Substitutions in an antibody Fv directed at a bacterial XRE family regulator

The target was a bacterial transcriptional regulator of the XRE family, and the binder an antibody Fv, numbered sequentially along each chain.

Target: MPTSKRPASDARKVFGIRLREARWERDLTLEDVAEKADMNWSYIAQVERGERNVSIDNLAALADAVDMALPDLLQPLPAGTDDQKTQAVSKKKKQTNG

Starting Fv: VH: QVQLQESGPGLVAPSQSLSITCTVSGFSLTSYDVNWVRQPPGKGLEWLGMIEQDGYTSYNSALKSRLSISKDNSKSQVFLKMNSLHTDDTARYYCARGKPGRMDYWGQGTTLTVSS VL: DIVLTQSPASLSASVGETVTITCRASGNVLSLLAWYQQKQGKSPQLLVYSASKLADGVPSRFSGSGSGTQYSLKINSLQPEDFGSYYCQHYFGFVYTFGGGTKLEIK

Structure prediction before any mutation:
Amino acid sequence: MPTSKRPASDARKVFGIRLREARWERDLTLEDVAEKADMNWSYIAQVERGERNVSIDNLAALADAVDMALPDLLQPLPAGTDDQKTQAVSKKKKQTNG
Amino acid sequence: QVQLQESGPGLVAPSQSLSITCTVSGFSLTSYDVNWVRQPPGKGLEWLGMIEQDGYTSYNSALKSRLSISKDNSKSQVFLKMNSLHTDDTARYYCARGKPGRMDYWGQGTTLTVSS
Amino acid sequence: DIVLTQSPASLSASVGETVTITCRASGNVLSLLAWYQQKQGKSPQLLVYSASKLADGVPSRFSGSGSGTQYSLKINSLQPEDFGSYYCQHYFGFVYTFGGGTKLEIK
């Protein structure tokens, strides 16, 4: 597997935020998604916070559980004007360890 | 129905610690987040922090060093602790039930006055 | 941390008028933005979430709009019960913030 030279991506945060929004839009609990995706609800909470390196099969299962296409949950953040610089700095400081 | 009720000491001296309890009913703390928000007299709302279903906590960055949020799921209680109180901490303190991001049910709030 | 700047800080309007309150975010919040109404002496009440979705029971004269860093709350045909304070709040990421508030007073 690739080693640590690759910079951390925003994909965990984007997926987590979009999953959380999709879940609440459909009035689903973490437990509802856990049942549909055959996962632990605490794991899903961590995924929503961007704290997990999630396999593509698990991303697909989560997308299915909230009735979304996986690419829609991975749509990048819209380009902001001055805000991308602030987010990049916050990303370095907001990296979590669980 | 969903209800949240804050209970606190009312009056506390500077440099002391605050403890406020939020007692909830009509929902489980393992199914919803709870947020803490304060409002100084005549001022706006300030988010203090939250505790998620699984016990994960996050805090207002400016206050993080003085705040601690915990809960007891079996007692349906959420606790806010704030250390090293200043007179600027005088405010009404609310707890509110969270759906991701939004606070759909609020307690009535409890007033804290920090004064000698 | 993302700062929300509301404007105006206060405004006066008459019953029947239409008003717009704005909320500018210092970073993109992906439309993860809510609006609350607070009447004097009461707890806040949710009006709008996800930038544009009305909370249950909220009259259709309220509408939210915006994306990215720019958001608005519009109140059409003001009623006597609409006077009070309004707050925007974002919920992007793990640390949330409120705007400074807008006090809407009867003219």
């Amino acid at each position: 597997m690739p080693t640590s030279k690759r910079p951390a991506s925003d994909a965990r945060k984007v997926f987590g935020i979009r999953l959380r929004e999709a879940r609440w839009e459909r009035d689903l609990t973490l437990e509802d998604v856990a049942e549909k995706a055959d996962m632990n609800w605490s794991y899903i909470a961590q995924v929503e916070r961007g704290e997990r390196n999630v396999s593509i099969d698990n991303l697909a299962a989560l997308a299915d559980a909230v009735d979304m296409a996986l690419p829609d949950l991975l749509q990048p953040l819209p380009a902001g004007t001055d805000d991308q610089k602030t987010q990049a700095v916050s990303k370095k400081k907001k990296q979590t360890n669980g | 129905q969903v209800q949240l009720q804050e209970s606190g000491p009312g009056l506390v001296a500077p440099s002391q610690s605050l403890s406020i309890t939020c007692t909830v009913s009509g929902f489980s703390l393992t199914s919803y987040d709870v947020n803490w928000v304060r409002q100084p007299p005549g001022k706006g709302l300030e988010w203090l922090g939250m505790i998620e279903q699984d016990g994960y906590t996050s805090y207002n960055s400016a206050l993080k060093s003085r705040l601690s949020i915990s809960k007891d799921n079996s007692k349906s209680q959420v606790f806010l602790k704030m250390n090293s109180l200043h007179t600027d901490d005088t405010a009404r303190y609310y707890c509110a039930r969270g759906k991701p991001g939004r606070m759909d049910y609020w307690g009535q709030g409890t007033t804290l006055t920090v004064s000698s | 941390d993302i700062v929300l700047t509301q404007s105006p800080a206060s405004l006066s309007a008459s019953v029947g008028e239409t008003v717009t309150i704005t909320c500018r975010a210092s970073g993109n919040v992906l439309s993860l933005l809510a609006w609350y109404q607070q009447k004097q002496g009461k707890s806040p009440q949710l009006l709008v979430y996800s930038a544009s979705k009305l909370a249950d029971g909220v009259p259709s004269r309220f509408s939210g709009s915006g994306s990215g860093t720019q958001y608005s709350l519009k109140i059409n045909s003001l009623q006597p019960e609409d006077f009070g304070s309004y707050y925007c709040q974002h919920y992007f990421g793990f640390v949330y913030t409120f705007g400074g508030g807008t006090k809407l007073e009867i003219k």

The site spanned a target helix bearing I17, R20, E21, W24 and E25, a neighbouring helical region with W41 and R49, and a loop at P78. Initially, heavy-chain CDR-H2 engaged R20, W41 and R49, CDR-H3 met W24, and the light chain reached I17, E25, R49 and P78. All structures and binding effects described here were computed, not measured. Below, binder residues carry a chain label, and unlabelled residues are the target's.

Step 1. Heavy-chain Q to R at position 53 (CDR-H2) came with light-chain F to Y at position 94 (CDR-L3). The glutamine had rested on W41, the phenylalanine on R49. Predicted affinity was essentially unchanged, and the starting design remained the incumbent. The arginine added a salt bridge to E31 and the tyrosine a hydrogen bond to the E48 backbone. However, the pose moved and light-chain L30 left P78, perhaps cancelling those gains.

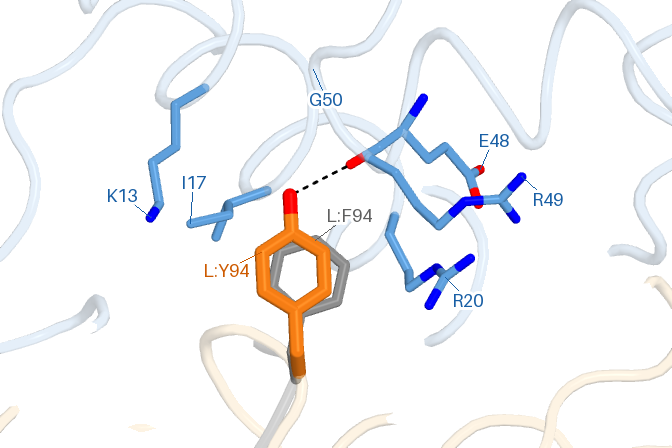
Light-chain F to Y at position 94 near the target's I17, R20, E48 and R49, with the old side chain gray, the new one orange and target residues blue. Dashes in these pictures mark polar contacts in a single prediction; the text counts only contacts that most of the models share.

Step 2. Heavy-chain G to L at position 98 replaced a CDR-H3 residue with no stable target contact. The predicted effect was neutral, so the incumbent stayed. Although the pose shifted, the leucine found no lasting partner either.

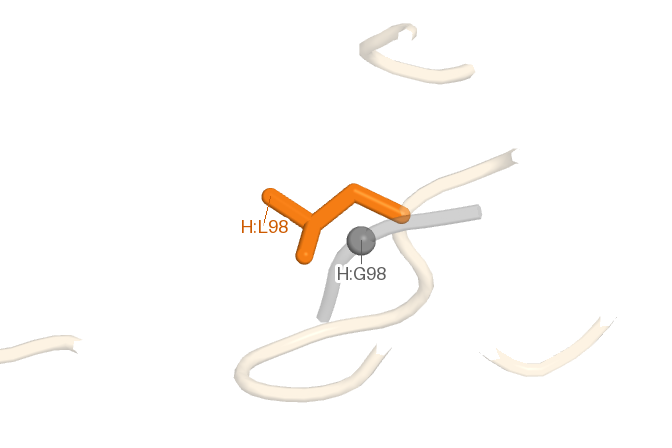
Heavy-chain G to L at position 98, with no target residue near enough to draw.

Step 3. Heavy-chain D to G at position 54 and Y to N at position 56 joined light-chain V to N at position 95. The aspartate had touched W41 and paired with R49, the tyrosine had leaned on R49, and the valine had no regular partner. Predicted affinity was far lower, and the variant was dropped. It could not be placed reliably, plausibly because R49 lost both a countercharge and an aromatic neighbour.

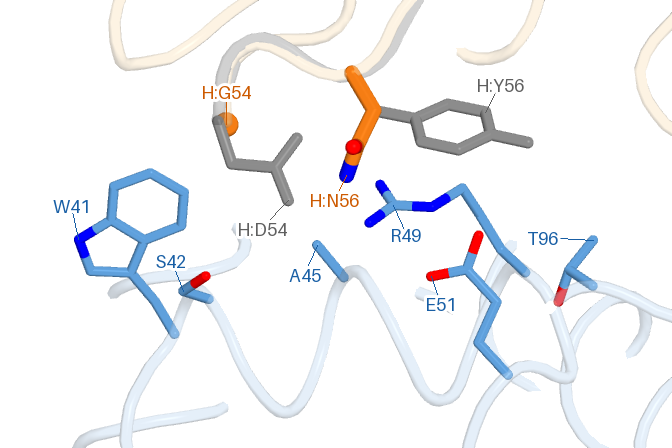
Heavy-chain D to G at position 54 and Y to N at position 56, overlaid on the earlier pose near W41 and R49.

Step 4. The light chain received L to I at position 32, F to Y at position 94 and V to L at position 95. The leucine had grazed E21, the phenylalanine had lain against R49, and the valine had made no steady contact. The predicted effect was negative, leaving the incumbent in place. In a shifted pose, the tyrosine hydrogen-bonded to the E48 and R49 backbone and heavy-chain D33 paired with R20, while neither new aliphatic residue held the target. These contacts did not explain the decline.

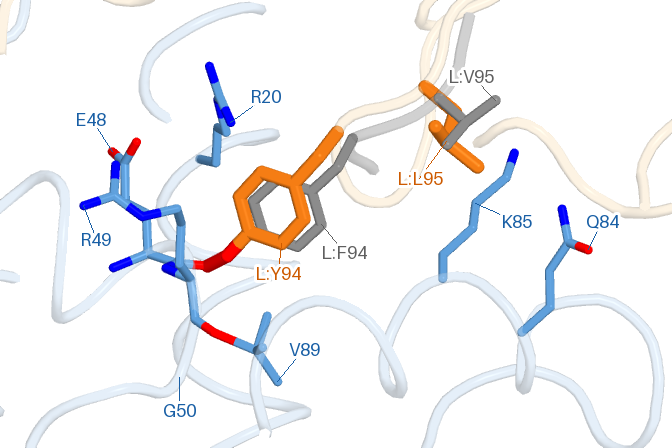
Light-chain F to Y at position 94 and V to L at position 95 near R20, E48 and R49.

Step 5. Three heavy-chain substitutions came together: S to I at position 31, D to G at position 54 and P to I at position 100. The serine had brushed E31, the aspartate had engaged W41 and R49, and the proline had sat on W24. The variant was discarded with much lower predicted affinity. No dependable pose emerged. Loss of the aspartate, shared with step 3, was a likely contributor, though never isolated.

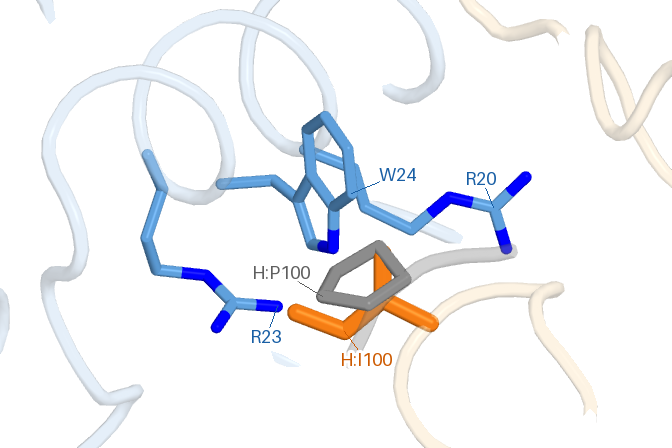
Heavy-chain P to I at position 100 near R20, R23 and W24.

Step 6. Heavy-chain M to L at position 103 accompanied light-chain S to K at position 31 and Y to L at position 91. None of the old residues had consistently touched the target. Predicted affinity was higher, and this became the incumbent. Light-chain L91 now lay against W24 and light-chain L30 gained E21, while the other new residues made no steady contact. Leucine suits the nonpolar face of a tryptophan, but the credit belonged to the set.

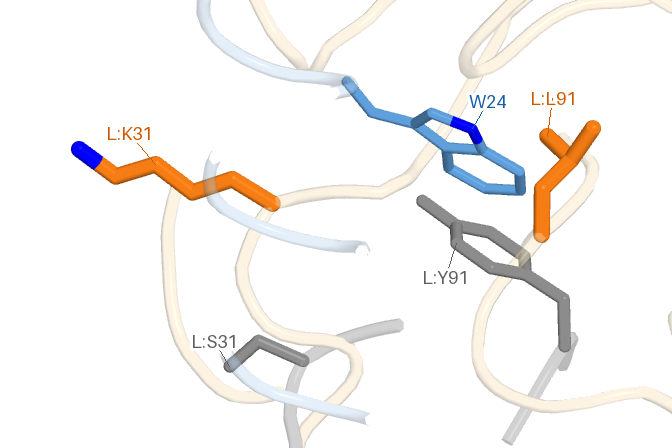
Light-chain Y to L at position 91 and S to K at position 31, with the target's W24.

Step 7. Heavy-chain E to D at position 52 was paired with light-chain L to H at position 30. The glutamate had formed salt bridges with R20 and R49, and the leucine had touched E21 and P78. The predicted effect was strongly negative, and neither was kept. The complex had no trustworthy arrangement. The shorter acid may have fallen short of the arginines, or the more polar histidine may have suited P78 poorly.

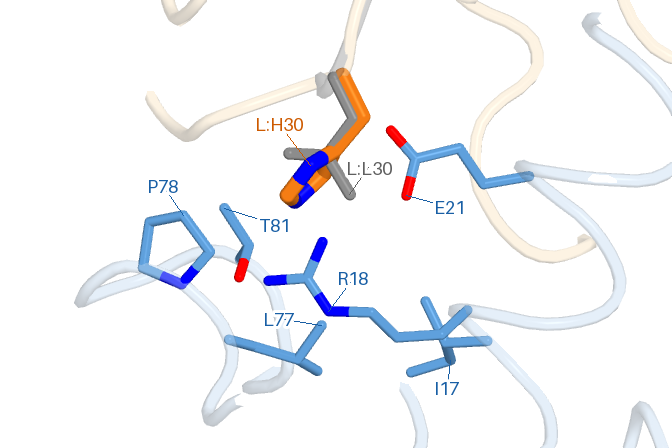
Light-chain L to H at position 30, overlaid on the earlier pose near E21, L77 and P78.

Step 8. Heavy-chain G to R at position 101 came with light-chain L to A at position 30. The glycine had skimmed W24, and the leucine had met E21 and P78. Predicted affinity was far lower, so the incumbent stood. The arginine contacted W24 and E25 and formed a salt bridge with D27, but the alanine held nothing, the pose moved and light-chain L91 left W24. Lost nonpolar packing probably outweighed the new charge pair.

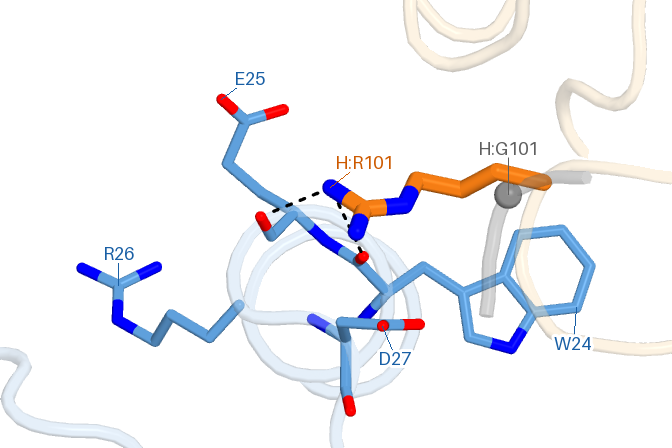
Heavy-chain G to R at position 101 near W24, E25 and D27.

Step 9. Heavy-chain S to D at position 31 joined light-chain L to D at position 32. The serine had lain at the edge of E31, and the leucine now rested on W24. A strongly negative predicted effect ruled the pair out. The binding mode was uncertain. Both substitutions put negative charge near a target glutamate, E31 or E21, and one removed a hydrophobic partner of W24, so either could have been responsible.

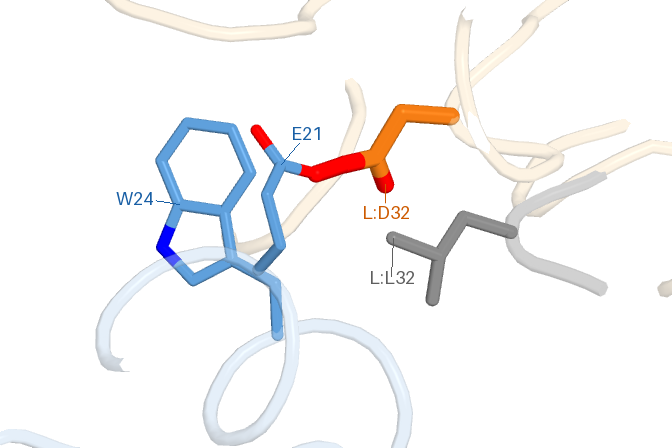
Light-chain L to D at position 32 near E21 and W24.

Step 10. Heavy-chain G to L at position 98 was tried alone again, the glycine still lacking a stable contact. Predicted affinity was higher, and the variant took over as incumbent. In an adjusted pose the leucine reached W24, while heavy-chain Y56 gained K93, heavy-chain P100 gained D27 and light-chain F94 gained Q87. The contrast with step 2 suggested that the benefit depended on the step 6 substitutions.

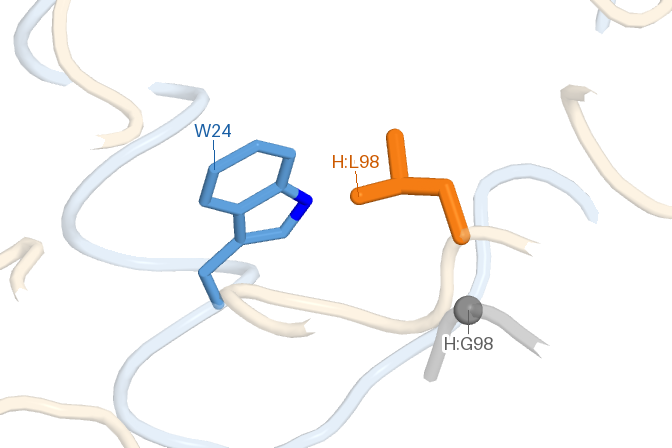
Heavy-chain G to L at position 98 beside W24.

Step 11. Heavy-chain P to L at position 100 was combined with light-chain F to Y at position 94. The proline had touched W24 and D27, the phenylalanine R49 and Q87. The predicted effect was positive, and both were carried forward. The leucine extended to L28, the tyrosine met R20 and R49 and hydrogen-bonded to the E48 backbone, and the backbone of light-chain L91 and G93 bonded to R20. Heavy-chain L98 left W24 and light-chain L30 left E21. Wider loop coverage and better pairing of R20 may both have helped.

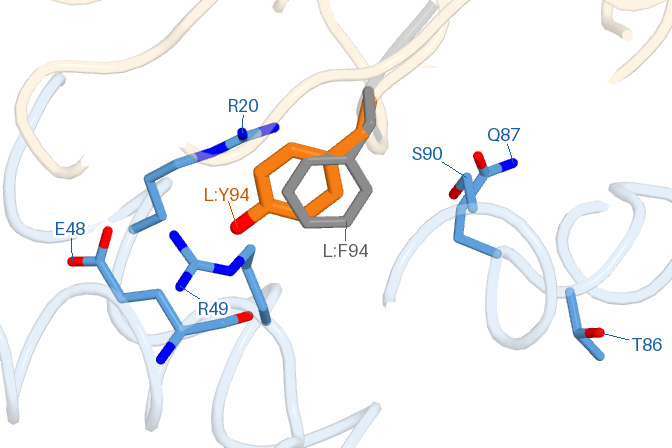
Light-chain F to Y at position 94 near R20, E48 and R49.

Step 12. Light-chain Y to Q at position 94 removed the ring that had touched R20 and R49 and bonded to E48. Predicted affinity stayed about level, and the tyrosine was retained. In a shifted pose the glutamine kept only R49, and light-chain L91 lost its bond to R20. Those lost contacts were apparently dispensable.

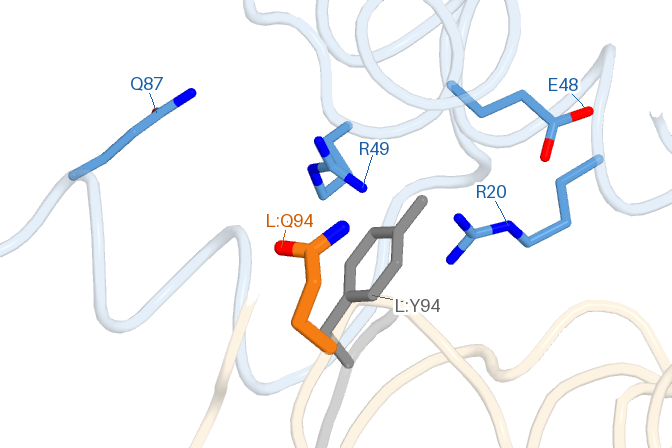
Light-chain Y to Q at position 94 near R20, E48 and R49.

Step 13. Heavy-chain L to Q at position 100 replaced the side chain covering W24, D27 and L28. The predicted effect was negligible, and the incumbent held. The glutamine preserved those contacts, reached T29 and hydrogen-bonded to D27, while light-chain L32 left E21. The position seemed to accept polar side chains as well.

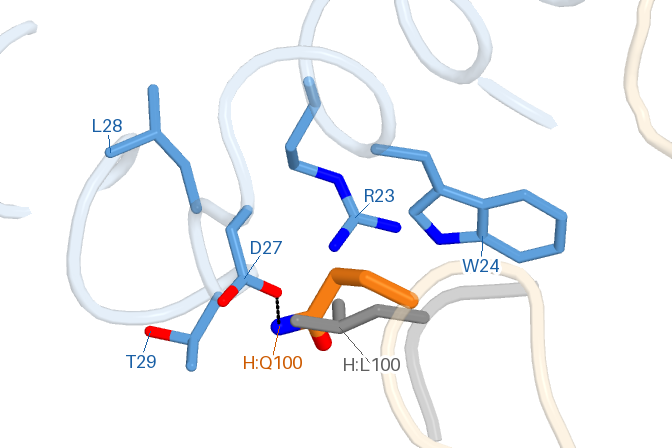
Heavy-chain L to Q at position 100 near W24, D27, L28 and T29.

Step 14. The heavy chain took Q to E at position 53 and L back to P at position 100. The glutamine had touched W41 and hydrogen-bonded to E31, and the leucine had spanned W24, D27 and L28. Predicted affinity was lower, and the pair was set aside. The glutamate lost the E31 bond and the proline lost L28. Despite gains in CDR-H1, light-chain L32 left E21 and W24, and light-chain N28 left P78. Charge repulsion, shorter reach or both could have accounted for it.

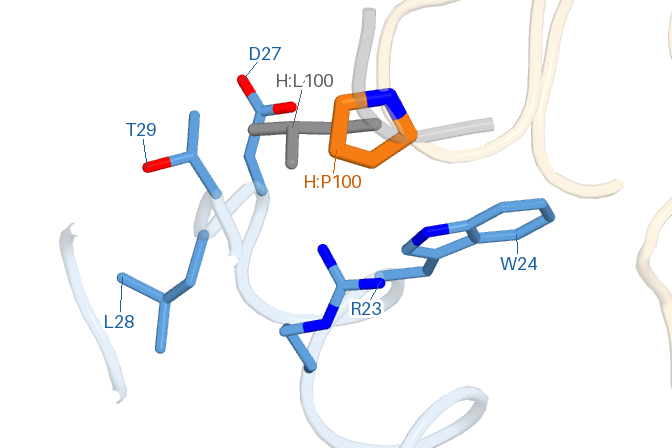
Heavy-chain L to P at position 100 near W24, D27 and L28.

Step 15. The light chain received L to Y at position 30, Y to K at position 94 and Y to Q at position 96. These sites had respectively touched P78, engaged R20, E48 and R49, and hydrogen-bonded to R20. The predicted effect was strongly negative, and the incumbent remained. The pose shifted, and the new tyrosine covered E21, L77 and P78, but the lysine only grazed R49 and the glutamine W24. Light-chain N28 and F92 also left T81. Stripping partners from R20 while adding positive charge nearby was a plausible cause.

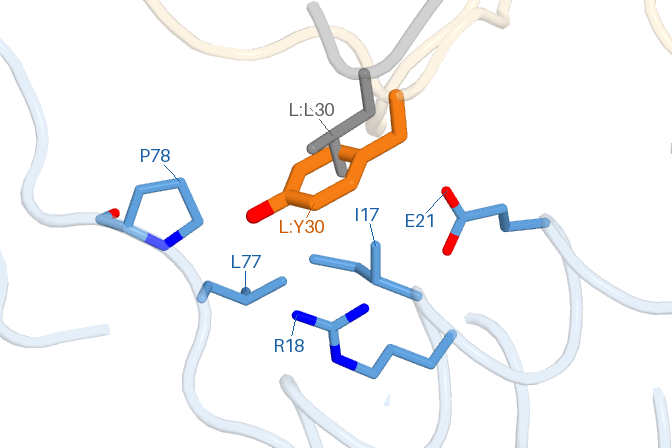
Light-chain L to Y at position 30 near E21, L77 and P78.

Step 16. Heavy-chain L to R at position 100 again altered the contact with W24, D27 and L28. Predicted affinity hardly moved, so the leucine stayed. The arginine kept those partners, added T29 and formed a salt bridge with D27, while light-chain L91 left W24. As with glutamine, reach seemed to matter more than polarity.

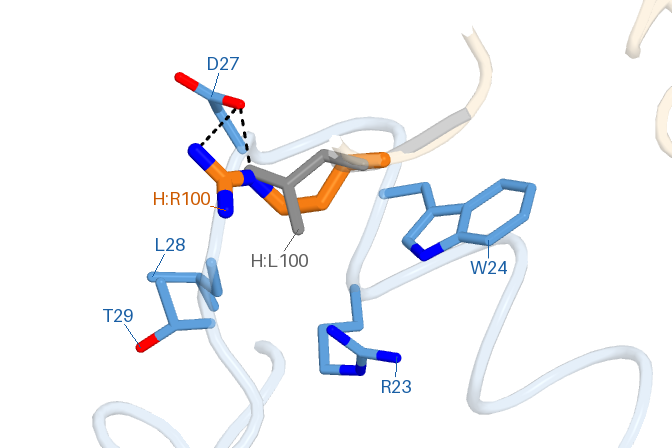
Heavy-chain L to R at position 100 near W24, D27, L28 and T29.

The best design came from step 11, with far higher predicted affinity than the start and a confidently modelled interface. It carried heavy-chain L98, L100 and L103 and light-chain K31, L91 and Y94.

Final Fv: VH: QVQLQESGPGLVAPSQSLSITCTVSGFSLTSYDVNWVRQPPGKGLEWLGMIEQDGYTSYNSALKSRLSISKDNSKSQVFLKMNSLHTDDTARYYCARLKLGRLDYWGQGTTLTVSS VL: DIVLTQSPASLSASVGETVTITCRASGNVLKLLAWYQQKQGKSPQLLVYSASKLADGVPSRFSGSGSGTQYSLKINSLQPEDFGSYYCQHLFGYVYTFGGGTKLEIK

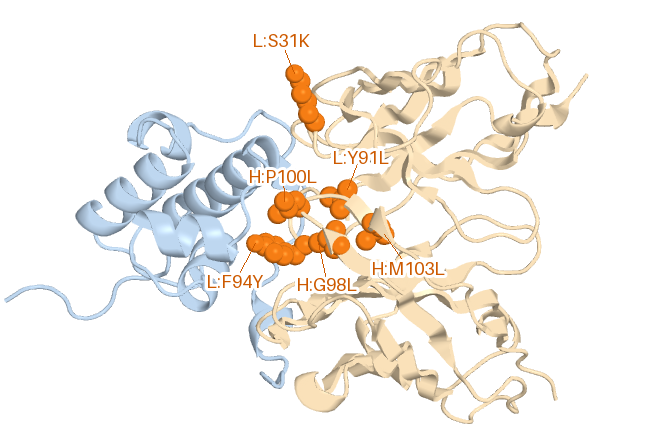
The final complex, with the target pale blue, the binder pale orange and side chains differing from the start as orange spheres.

The predictions favored nonpolar packing around W24, supplied by light-chain L32 and L91 and heavy-chain position 100. That last position accepted leucine, glutamine or arginine, all of which reached L28. Heavy-chain L98 helped in a suitable background, although its own contact did not persist.

Around R49, they favored keeping acidic heavy-chain E52 and D54 and aromatic heavy-chain Y56. R20 took hydrogen bonds from light-chain Y96 and the CDR-L3 backbone, while light-chain position 94 accepted tyrosine or glutamine. At the edges, light-chain L30 covered P78, light-chain F92 covered I17, and light-chain K53 paired with E25.

The predictions disfavored removing or shortening the CDR-H2 acids, replacing light-chain L30, placing acids near E21 or E31, and putting lysine beside R49, though each was tested only alongside other substitutions. Extra salt bridges did not by themselves raise predicted affinity.